Scientist: The target is an alpha/beta hydrolase from Bacillota, possibly just one domain of it. What is the site like?

Colleague: It is a largely nonpolar surface formed by helices, strands and adjoining loops. All structures and outcomes here are computed, and none is measured in an experiment.

Scientist: The target sequence is: MSTATVRKERLEFKSGGTACVGYLYGKSTEIPKPCIIMGAGFGGTQDTPSMVAVATAFAQAGFHAFTFDYRNLGESEGEIRQLVSVSDQQEDFMQAIRYIKKHPAVDETRLGL

The starting binder, a nanobody, is: QVQLQESGGGLVQAGGSLRLSCAASGTISDNYFMGWYRQAPGKERELVAGIFSGFGTGYADSVKGRFTISRDNAKNTVYLQMNSLKPEDTAVYYCAVIITEDIFGGIYRSYWGQGTQVTVSS

Backbone model:
Amino acid sequence: MSTATVRKERLEFKSGGTACVGYLYGKSTEIPKPCIIMGAGFGGTQDTPSMVAVATAFAQAGFHAFTFDYRNLGESEGEIRQLVSVSDQQEDFMQAIRYIKKHPAVDETRLGL
Amino acid sequence: QVQLQESGGGLVQAGGSLRLSCAASGTISDNYFMGWYRQAPGKERELVAGIFSGFGTGYADSVKGRFTISRDNAKNTVYLQMNSLKPEDTAVYYCAVIITEDIFGGIYRSYWGQGTQVTVSS
């Protein structure tokens, strides 16, 4: 049986009382695999083409990639849309890491940033 | 800025071998990916093989066991050894490098070669 299709799983995690949304890219595997974790860039509500390209490349090779929107951006919650706070975004990134390392498909000992 | 120079494509009979080369210029010490994609007529561009920083090498299922990616750090060059070639491997092969300039800000840049044609006749 061949596994051909990259899948995206929509996931939510909490950061500072805010629900943040991300996507776990990968193929089905029997064992946990390494995962790269990527925050969506400044000022955008959509992933950049290069970010999507990285996530897709990792998934096509049998690894995982977790992309997410910082609070106030994209699909993530936040009262003041498109507000960028460095300290809030640092917290969101840290919470994304803590969240995704618990995912059963992810090898918690091999995370990349 | 990174520039990529590809070589090694061509026409080969089924069962044969080719070796593709991709020489990179510029600074690539922070790359996340260096490797090869391919695109056949009427199909989407797909990953073939790559060197994933910190994770090792990875291969598309369709080429595992037949293709081998390697890197010569002194020459800043990536090679794709393609053995046991099949007609379905016919495609334009693209070298790609993807680097991050700011992990926190999600700033990634991709660099692509012009592509080299690989044609596998039956």
């Amino acid at each position: 049986m061949s596994t051909a299709t990259v899948r995206k799983e929509r996931l939510e995690f909490k950061s500072g009382g805010t629900a943040c949304v991300g996507y776990l890219y990968g193929k089905s595997t029997e064992i946990p695999k390494p995962c790269i974790i990527m925050g969506a860039g400044f000022g955008g509500t959509q992933d950049t083409p290069s970010m999507v390209a990285v996530a897709t490349a990792f998934a096509q090779a049998g690894f995982h990639a977790f992309t997410f929107d910082y609070r106030n951006l994209g699909e993530s919650e936040g009262e003041i849309r498109q507000l960028v706070s460095v300290s809030d975004q640092q917290e969101d990134f840290m919470q994304a890491i803590r969240y995704i390392k618990k995912h059963p498909a992810v090898d918690e000992t091999r995370l990349g940033l | 800025q990174v520039q990529l120079q590809e070589s090694g494509g061509g026409l080969v009979q089924a069962g044969g071998s080719l070796r593709l080369s991709c020489a990179a210029s510029g600074t690539i010490s922070d790359n996340y990916f260096m490797g090869w994609y391919r695109q056949a007529p009427g199909k989407e561009r797909e990953l073939v093989a790559g060197i994933f920083s910190g994770f090792g090498t990875g291969y598309a299922d369709s080429v595992k066991g037949r293709f081998t990616i390697s890197r010569d750090n002194a020459k800043n060059t990536v090679y794709l050894q393609m053995n046991s070639l099949k007609p379905e491997d016919t495609a334009v092969y693209y070298c790609a490098v993807i680097i991050t300039e700011d992990i926190f800000g999600g700033i990634y840049r991709s660099y692509w070669g012009q592509g080299t044609q690989v044609t596998v006749s039956s």

Numbering runs sequentially along each chain, not by an antibody scheme. What happens in the first trial, with binder Phe55 to His?

Colleague: The modelled interface deteriorates. Phe55, in CDR2, lies against the target's Pro34, Cys35, Ile36, Phe58, Phe63 and Gly112. With histidine there is no reliable pose, so its contacts are unknown. A smaller, more polar ring probably suits this greasy patch less well. The starting sequence remains the working design.

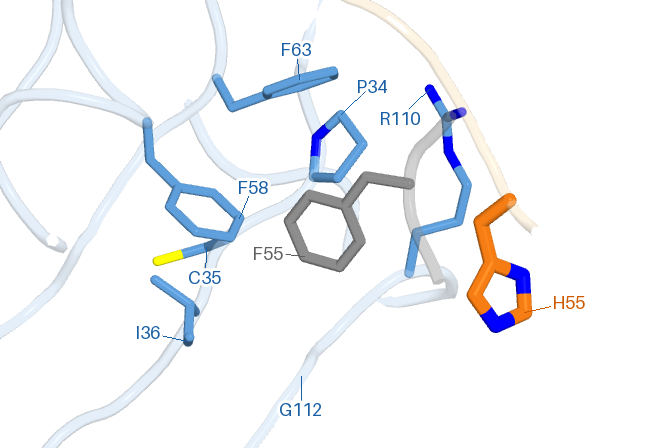
Phe55 to His, laid onto the earlier pose near target Pro34, Ile36, Phe58 and Phe63, with the old side chain gray, the new one orange and target residues blue. Here and below, any dashes link polar atoms that lie close in one sampled model; only those that persist from model to model count as bonds in the text.

Scientist: What about Phe33 to Tyr, in CDR1?

Colleague: That is a poorer predicted binder, and it is dropped. Phe33 has no consistent contact with the target, and the tyrosine variant cannot be placed with confidence. The contacts don't explain why an added hydroxyl matters.

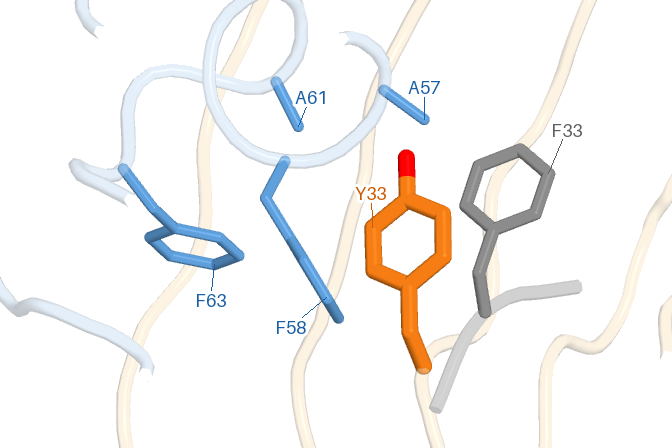
Phe33 to Tyr, with target Ala57, Phe58, Ala61 and Phe63.

Scientist: And Tyr32 to Gln together with Ile98 to Leu?

Colleague: The predicted effect is negative, so neither stays. Tyr32, in CDR1, rests on target Ile36 and Leu113 and hydrogen bonds to the Leu113 backbone, while Ile98, in CDR3, meets target Val54. The variant has no dependable pose. Glutamine gives up an aromatic face and leucine moves a branch point, but either or both could be responsible.

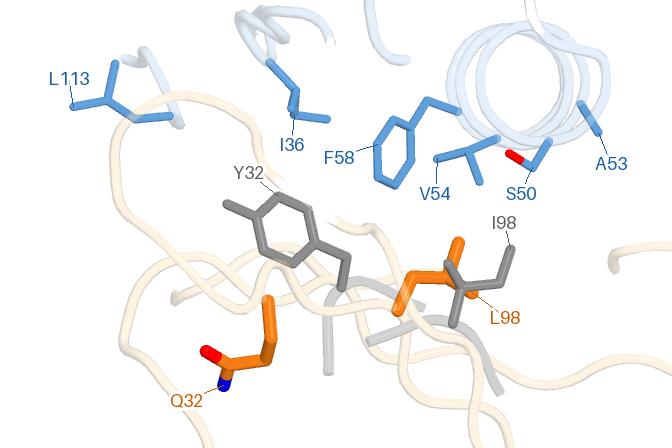
Tyr32 to Gln and Ile98 to Leu, with target Ile36, Val54, Phe58 and Leu113.

Scientist: How does Gly106 to Leu fare?

Colleague: It is predicted to diminish binding and is set aside. This CDR3 glycine only grazes target Gly39, Gly41 and Met51, and the leucine version finds no convincing pose. There may be too little room for a side chain, or the loop may need glycine's backbone freedom.

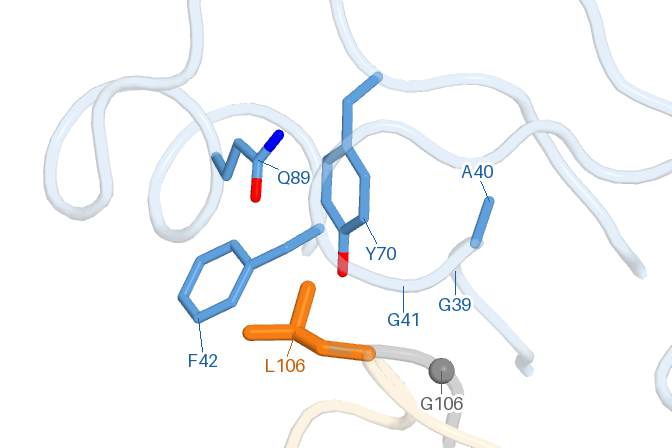
Gly106 to Leu, with target Gly39, Ala40, Gly41 and Phe42.

Scientist: Further along CDR3, what does Tyr108 to Ile do?

Colleague: The modelled interface improves, and this becomes the working design. Tyrosine sits against target Met38, Met51 and Val54. Isoleucine keeps Met51 and Val54 and trades Met38 for Ser50, so all its partners are helical residues. A compact, nonpolar side chain may fit that surface more snugly. The gain comes even though binder Tyr32 loses its packing and hydrogen bond with target Leu113.

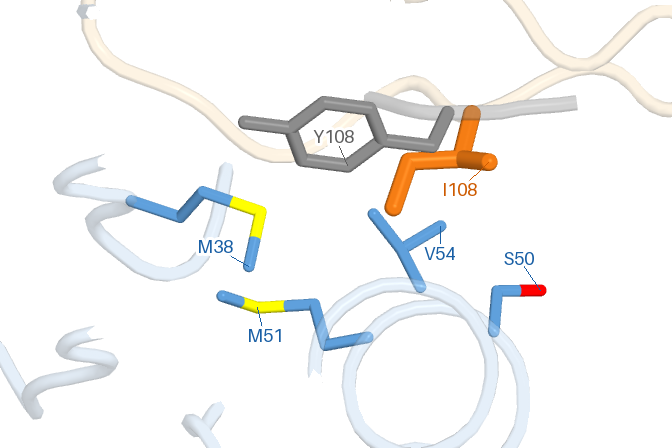
Tyr108 to Ile, with target Met38, Ser50, Met51 and Val54.

Scientist: And at the same position, Ile108 to His?

Colleague: Histidine makes a poorer predicted binder, so isoleucine stays. The fit against target Ser50, Met51 and Val54 gives way to an uncertain pose. Both tyrosine and histidine trail isoleucine, which suggests that this spot prefers an aliphatic group to a ring bearing polar atoms.

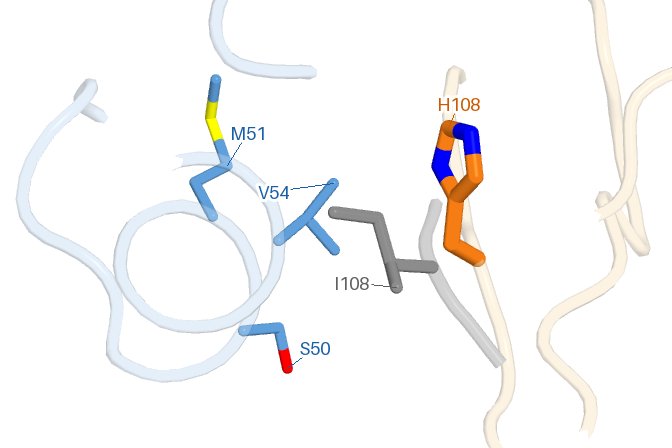
Ile108 to His, laid onto the earlier pose, with target Ser50, Met51 and Val54.

Scientist: What comes of Gly105 to Asp?

Colleague: It is predicted to boost binding and is carried forward. The CDR3 glycine only brushes target Gly39, Ala40, Gly41 and Tyr70. Asp105 forms a backbone-to-backbone hydrogen bond with Gly41, while binder Leu47, in the framework, loses contact with target Ala57. The new bond doesn't involve the carboxylate, so aspartate may help by favoring a loop shape that lines up the backbones.

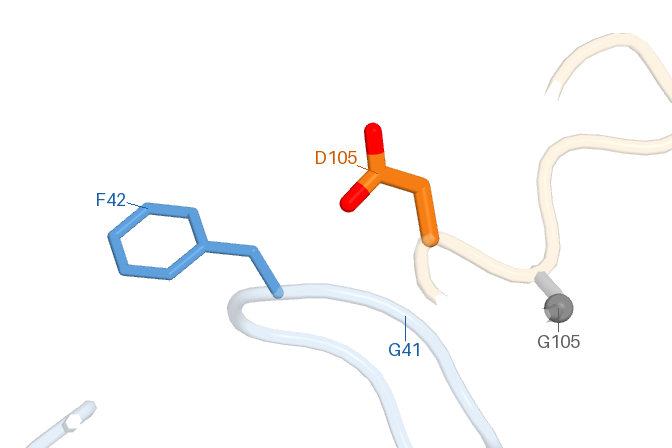
Gly105 to Asp, with the old binder laid onto the new pose beside target Gly41 and Phe42.

Scientist: What about the pair Asp30 to Ser and Ser110 to Phe?

Colleague: The predicted effect is positive, and both join the working design. Position 30, in CDR1, makes no lasting target contact with either residue. Ser110, in CDR3, makes none either, but Phe110 lies on target Ser50, Ala53 and Val54, extending the helical patch that binder Ile108 covers. That added nonpolar contact is a plausible explanation, though this trial cannot separate the two substitutions.

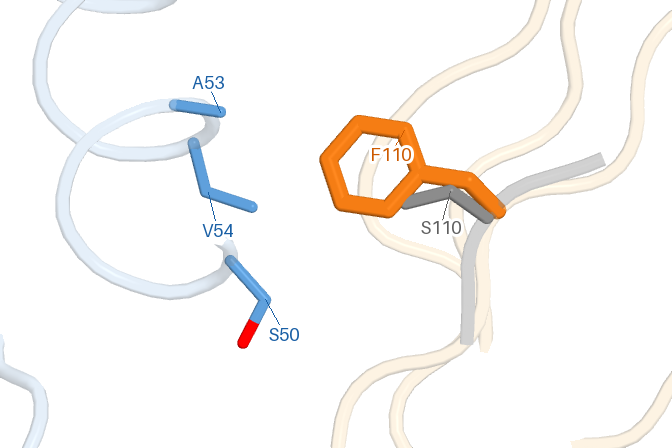
Ser110 to Phe, with target Ser50, Ala53 and Val54.

Scientist: In CDR2, how does Thr57 to Pro turn out?

Colleague: It gives a better predicted binder and is kept. Threonine and proline both just skim target Phe63, so the contacts don't account for it. Proline restricts the backbone and might steady the loop carrying binder Phe52 and Phe55, but that is an inference.

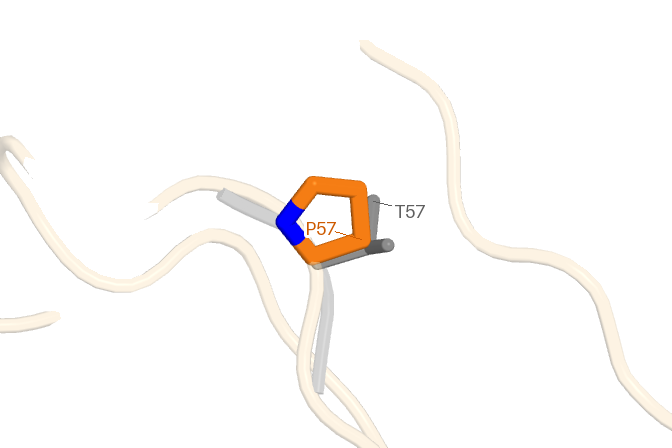
Thr57 to Pro, with no target residue close enough to be drawn.

Scientist: And Phe52 to Leu in that loop?

Colleague: The modelled interface deteriorates sharply, and phenylalanine stays. Its ring lies across target Ala57, Phe58, Ala61 and Phe63, while the leucine variant has no trustworthy pose. Small alanines can let a flat ring come close to a helix, with the target's phenylalanines as aromatic partners. Leucine is nonpolar too, but probably lacks the breadth for this.

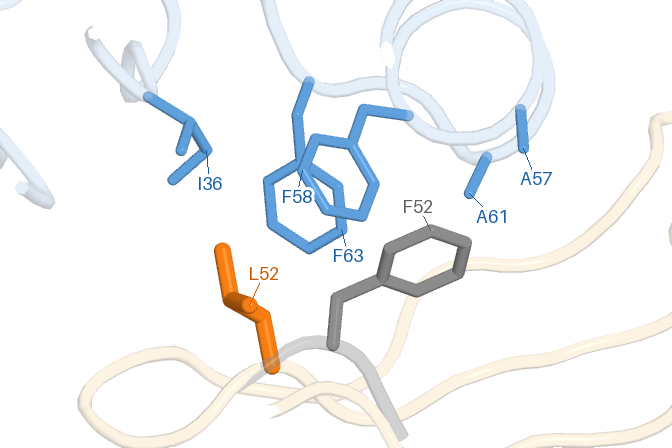
Phe52 to Leu, with target Ile36, Ala57, Phe58, Ala61 and Phe63.

Scientist: What happens with Gly58 to Leu?

Colleague: The predicted effect is strongly negative, so the working design is unchanged. Binder Gly58, in CDR2, lightly touches target Ala61 and Phe63, and with leucine the complex cannot be modelled confidently. Sparse contact need not mean spare room: a bulky side chain could push the surfaces apart or distort the loop.

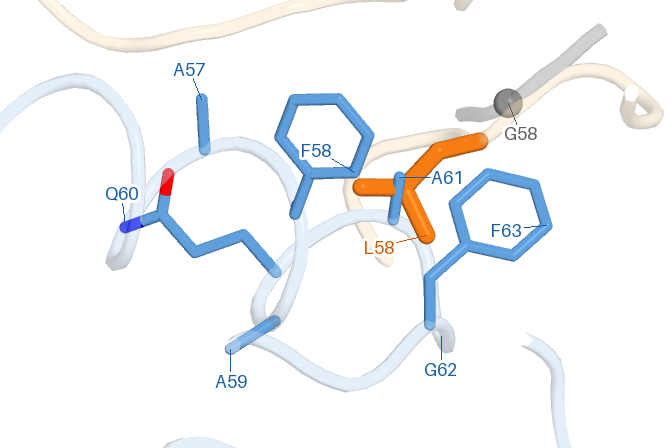
Gly58 to Leu, laid onto the earlier pose, with target Gln60, Ala61, Gly62 and Phe63.

Scientist: How about Phe55 to Ile with Phe104 to Tyr?

Colleague: That is a much poorer predicted binder, and it is discarded. By now binder Phe55 also reaches target Leu111 and makes a backbone hydrogen bond to Arg110. Isoleucine loses that bond and retains only Pro34 and Phe63 from the whole patch. In CDR3, Tyr104 keeps the phenylalanine's backbone hydrogen bond to target Tyr70 and its contact with Gln90, but loses Phe93. Binder Tyr32 also comes away from target Phe58. The losses at position 55 look the likelier cause, though this trial alone cannot establish that.

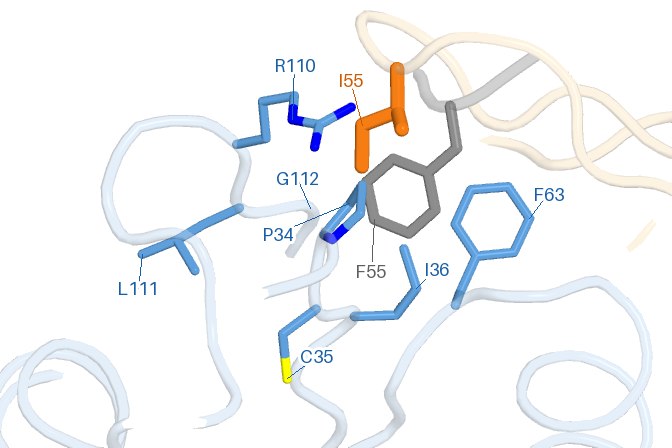
Phe55 to Ile, with target Pro34, Cys35, Ile36, Phe63, Arg110, Leu111 and Gly112.

Scientist: What does Phe52 to Val do?

Colleague: It is predicted to diminish binding greatly and is not kept. No reliable pose replaces the ring's packing against target Ala57, Phe58, Ala61 and Phe63. Valine is shorter still than leucine, and together they suggest that this position needs size and flatness as well as hydrophobicity.

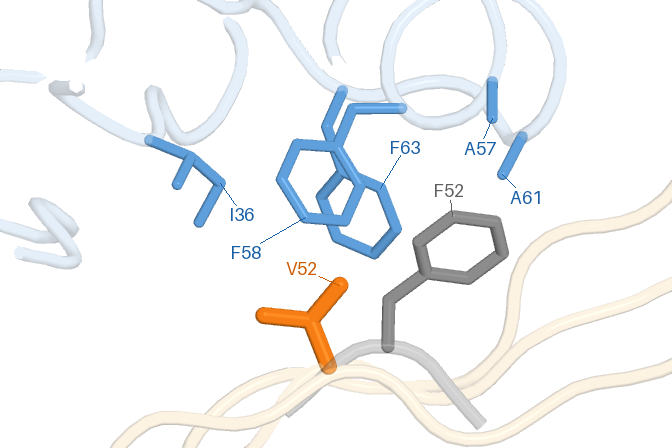
Phe52 to Val, with target Ile36, Ala57, Phe58, Ala61 and Phe63.

Scientist: And Phe55 to Leu combined with Gly106 to Leu?

Colleague: The modelled interface deteriorates badly, so both are dropped. The working design has Phe55 deep in its nonpolar patch and Gly106 just touching target Gly39, Gly41 and Met51, whereas the variant has no clear pose. Gly106 to Leu is already unfavorable alone in the starting design, so I can't say how much the lost ring adds.

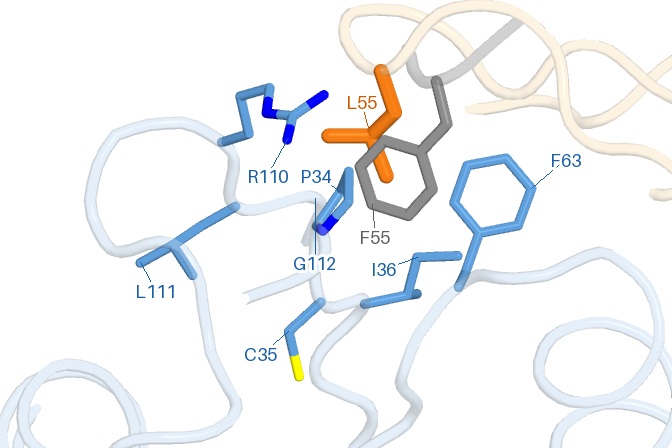
Phe55 to Leu, with target Pro34, Cys35, Ile36, Phe63, Arg110, Leu111 and Gly112.

Scientist: What about Phe104 to Tyr by itself?

Colleague: Predicted binding is about the same, and the working design keeps phenylalanine. Tyrosine preserves the backbone hydrogen bond to target Tyr70 and the packing against Gln90 and Phe93, so its hydroxyl seems tolerated without adding anything. This points to Phe55 to Ile as the main source of the large drop when the two are combined.

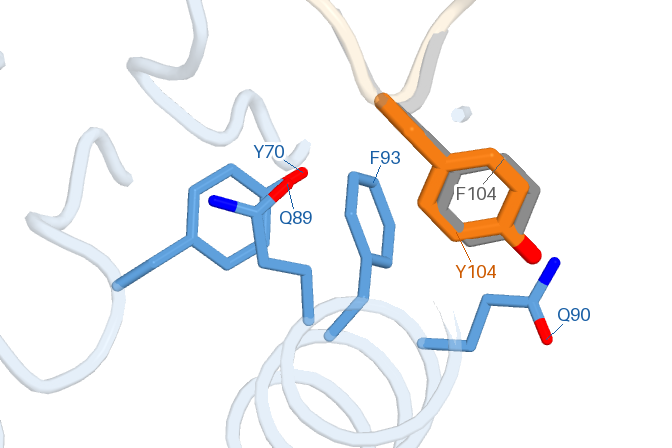
Phe104 to Tyr, with target Tyr70, Gln89, Gln90 and Phe93.

Scientist: And Phe104 to Leu?

Colleague: The modelled interface is essentially unchanged, and phenylalanine again stays. Leucine holds the bond to target Tyr70 and the contact with Gln90. It loses target Phe93, but neighboring binder Ile103 picks that up. A backbone bond needs no particular side chain, which may explain the tolerance here.

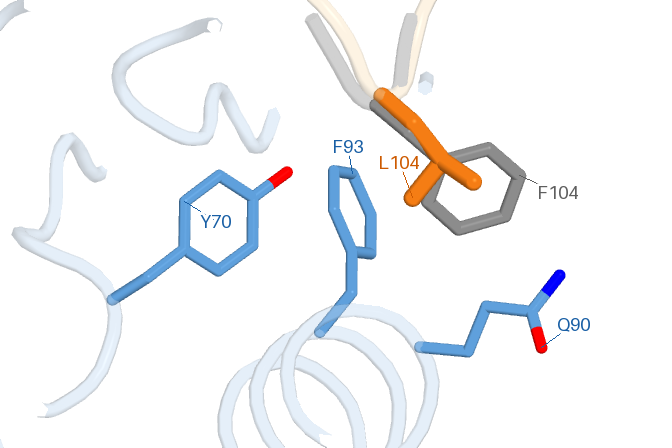
Phe104 to Leu, with target Tyr70, Gln90 and Phe93.

Scientist: Which design is best overall?

Colleague: The one carrying Asp30 to Ser, Thr57 to Pro, Gly105 to Asp, Tyr108 to Ile and Ser110 to Phe. It is a far better predicted binder than the start, although confidence in its modelled interface is only moderate.

Its sequence is: QVQLQESGGGLVQAGGSLRLSCAASGTISSNYFMGWYRQAPGKERELVAGIFSGFGPGYADSVKGRFTISRDNAKNTVYLQMNSLKPEDTAVYYCAVIITEDIFDGIIRFYWGQGTQVTVSS

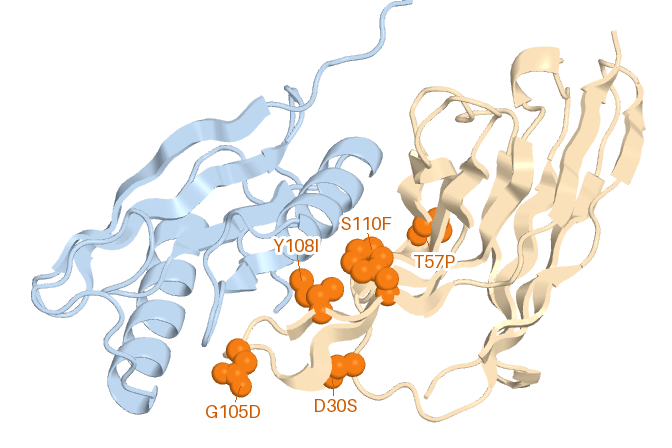
The whole final complex, with the target pale blue, the binder pale orange and side chains that differ from the start as orange spheres.

Scientist: So what does this target want from a binder?

Colleague: The predictions favor phenylalanine at binder positions 52 and 55, covering the nonpolar surface around target Phe58 and Phe63. On the helical patch around target Val54, they favor compact, aliphatic Ile108, with Phe110 beside it, though Phe110 only appears together with Ser30. They also favor Pro57 and Asp105, possibly for loop shape. Position 104 bonds to target Tyr70 through its backbone and accepts phenylalanine, tyrosine or leucine.

Binder Tyr32 adds packing against target Ile36, Met38, Val54 and Phe58. Binder Leu47 meets target Ala57 and Gln60, Ile103 meets target Leu113, and Asp61 forms a salt bridge with target Lys27, but no trial isolates these positions.

The predictions argue against smaller side chains at binder positions 52 and 55, polar rings at 108, tyrosine at 33, and bulk in place of Gly58 or Gly106.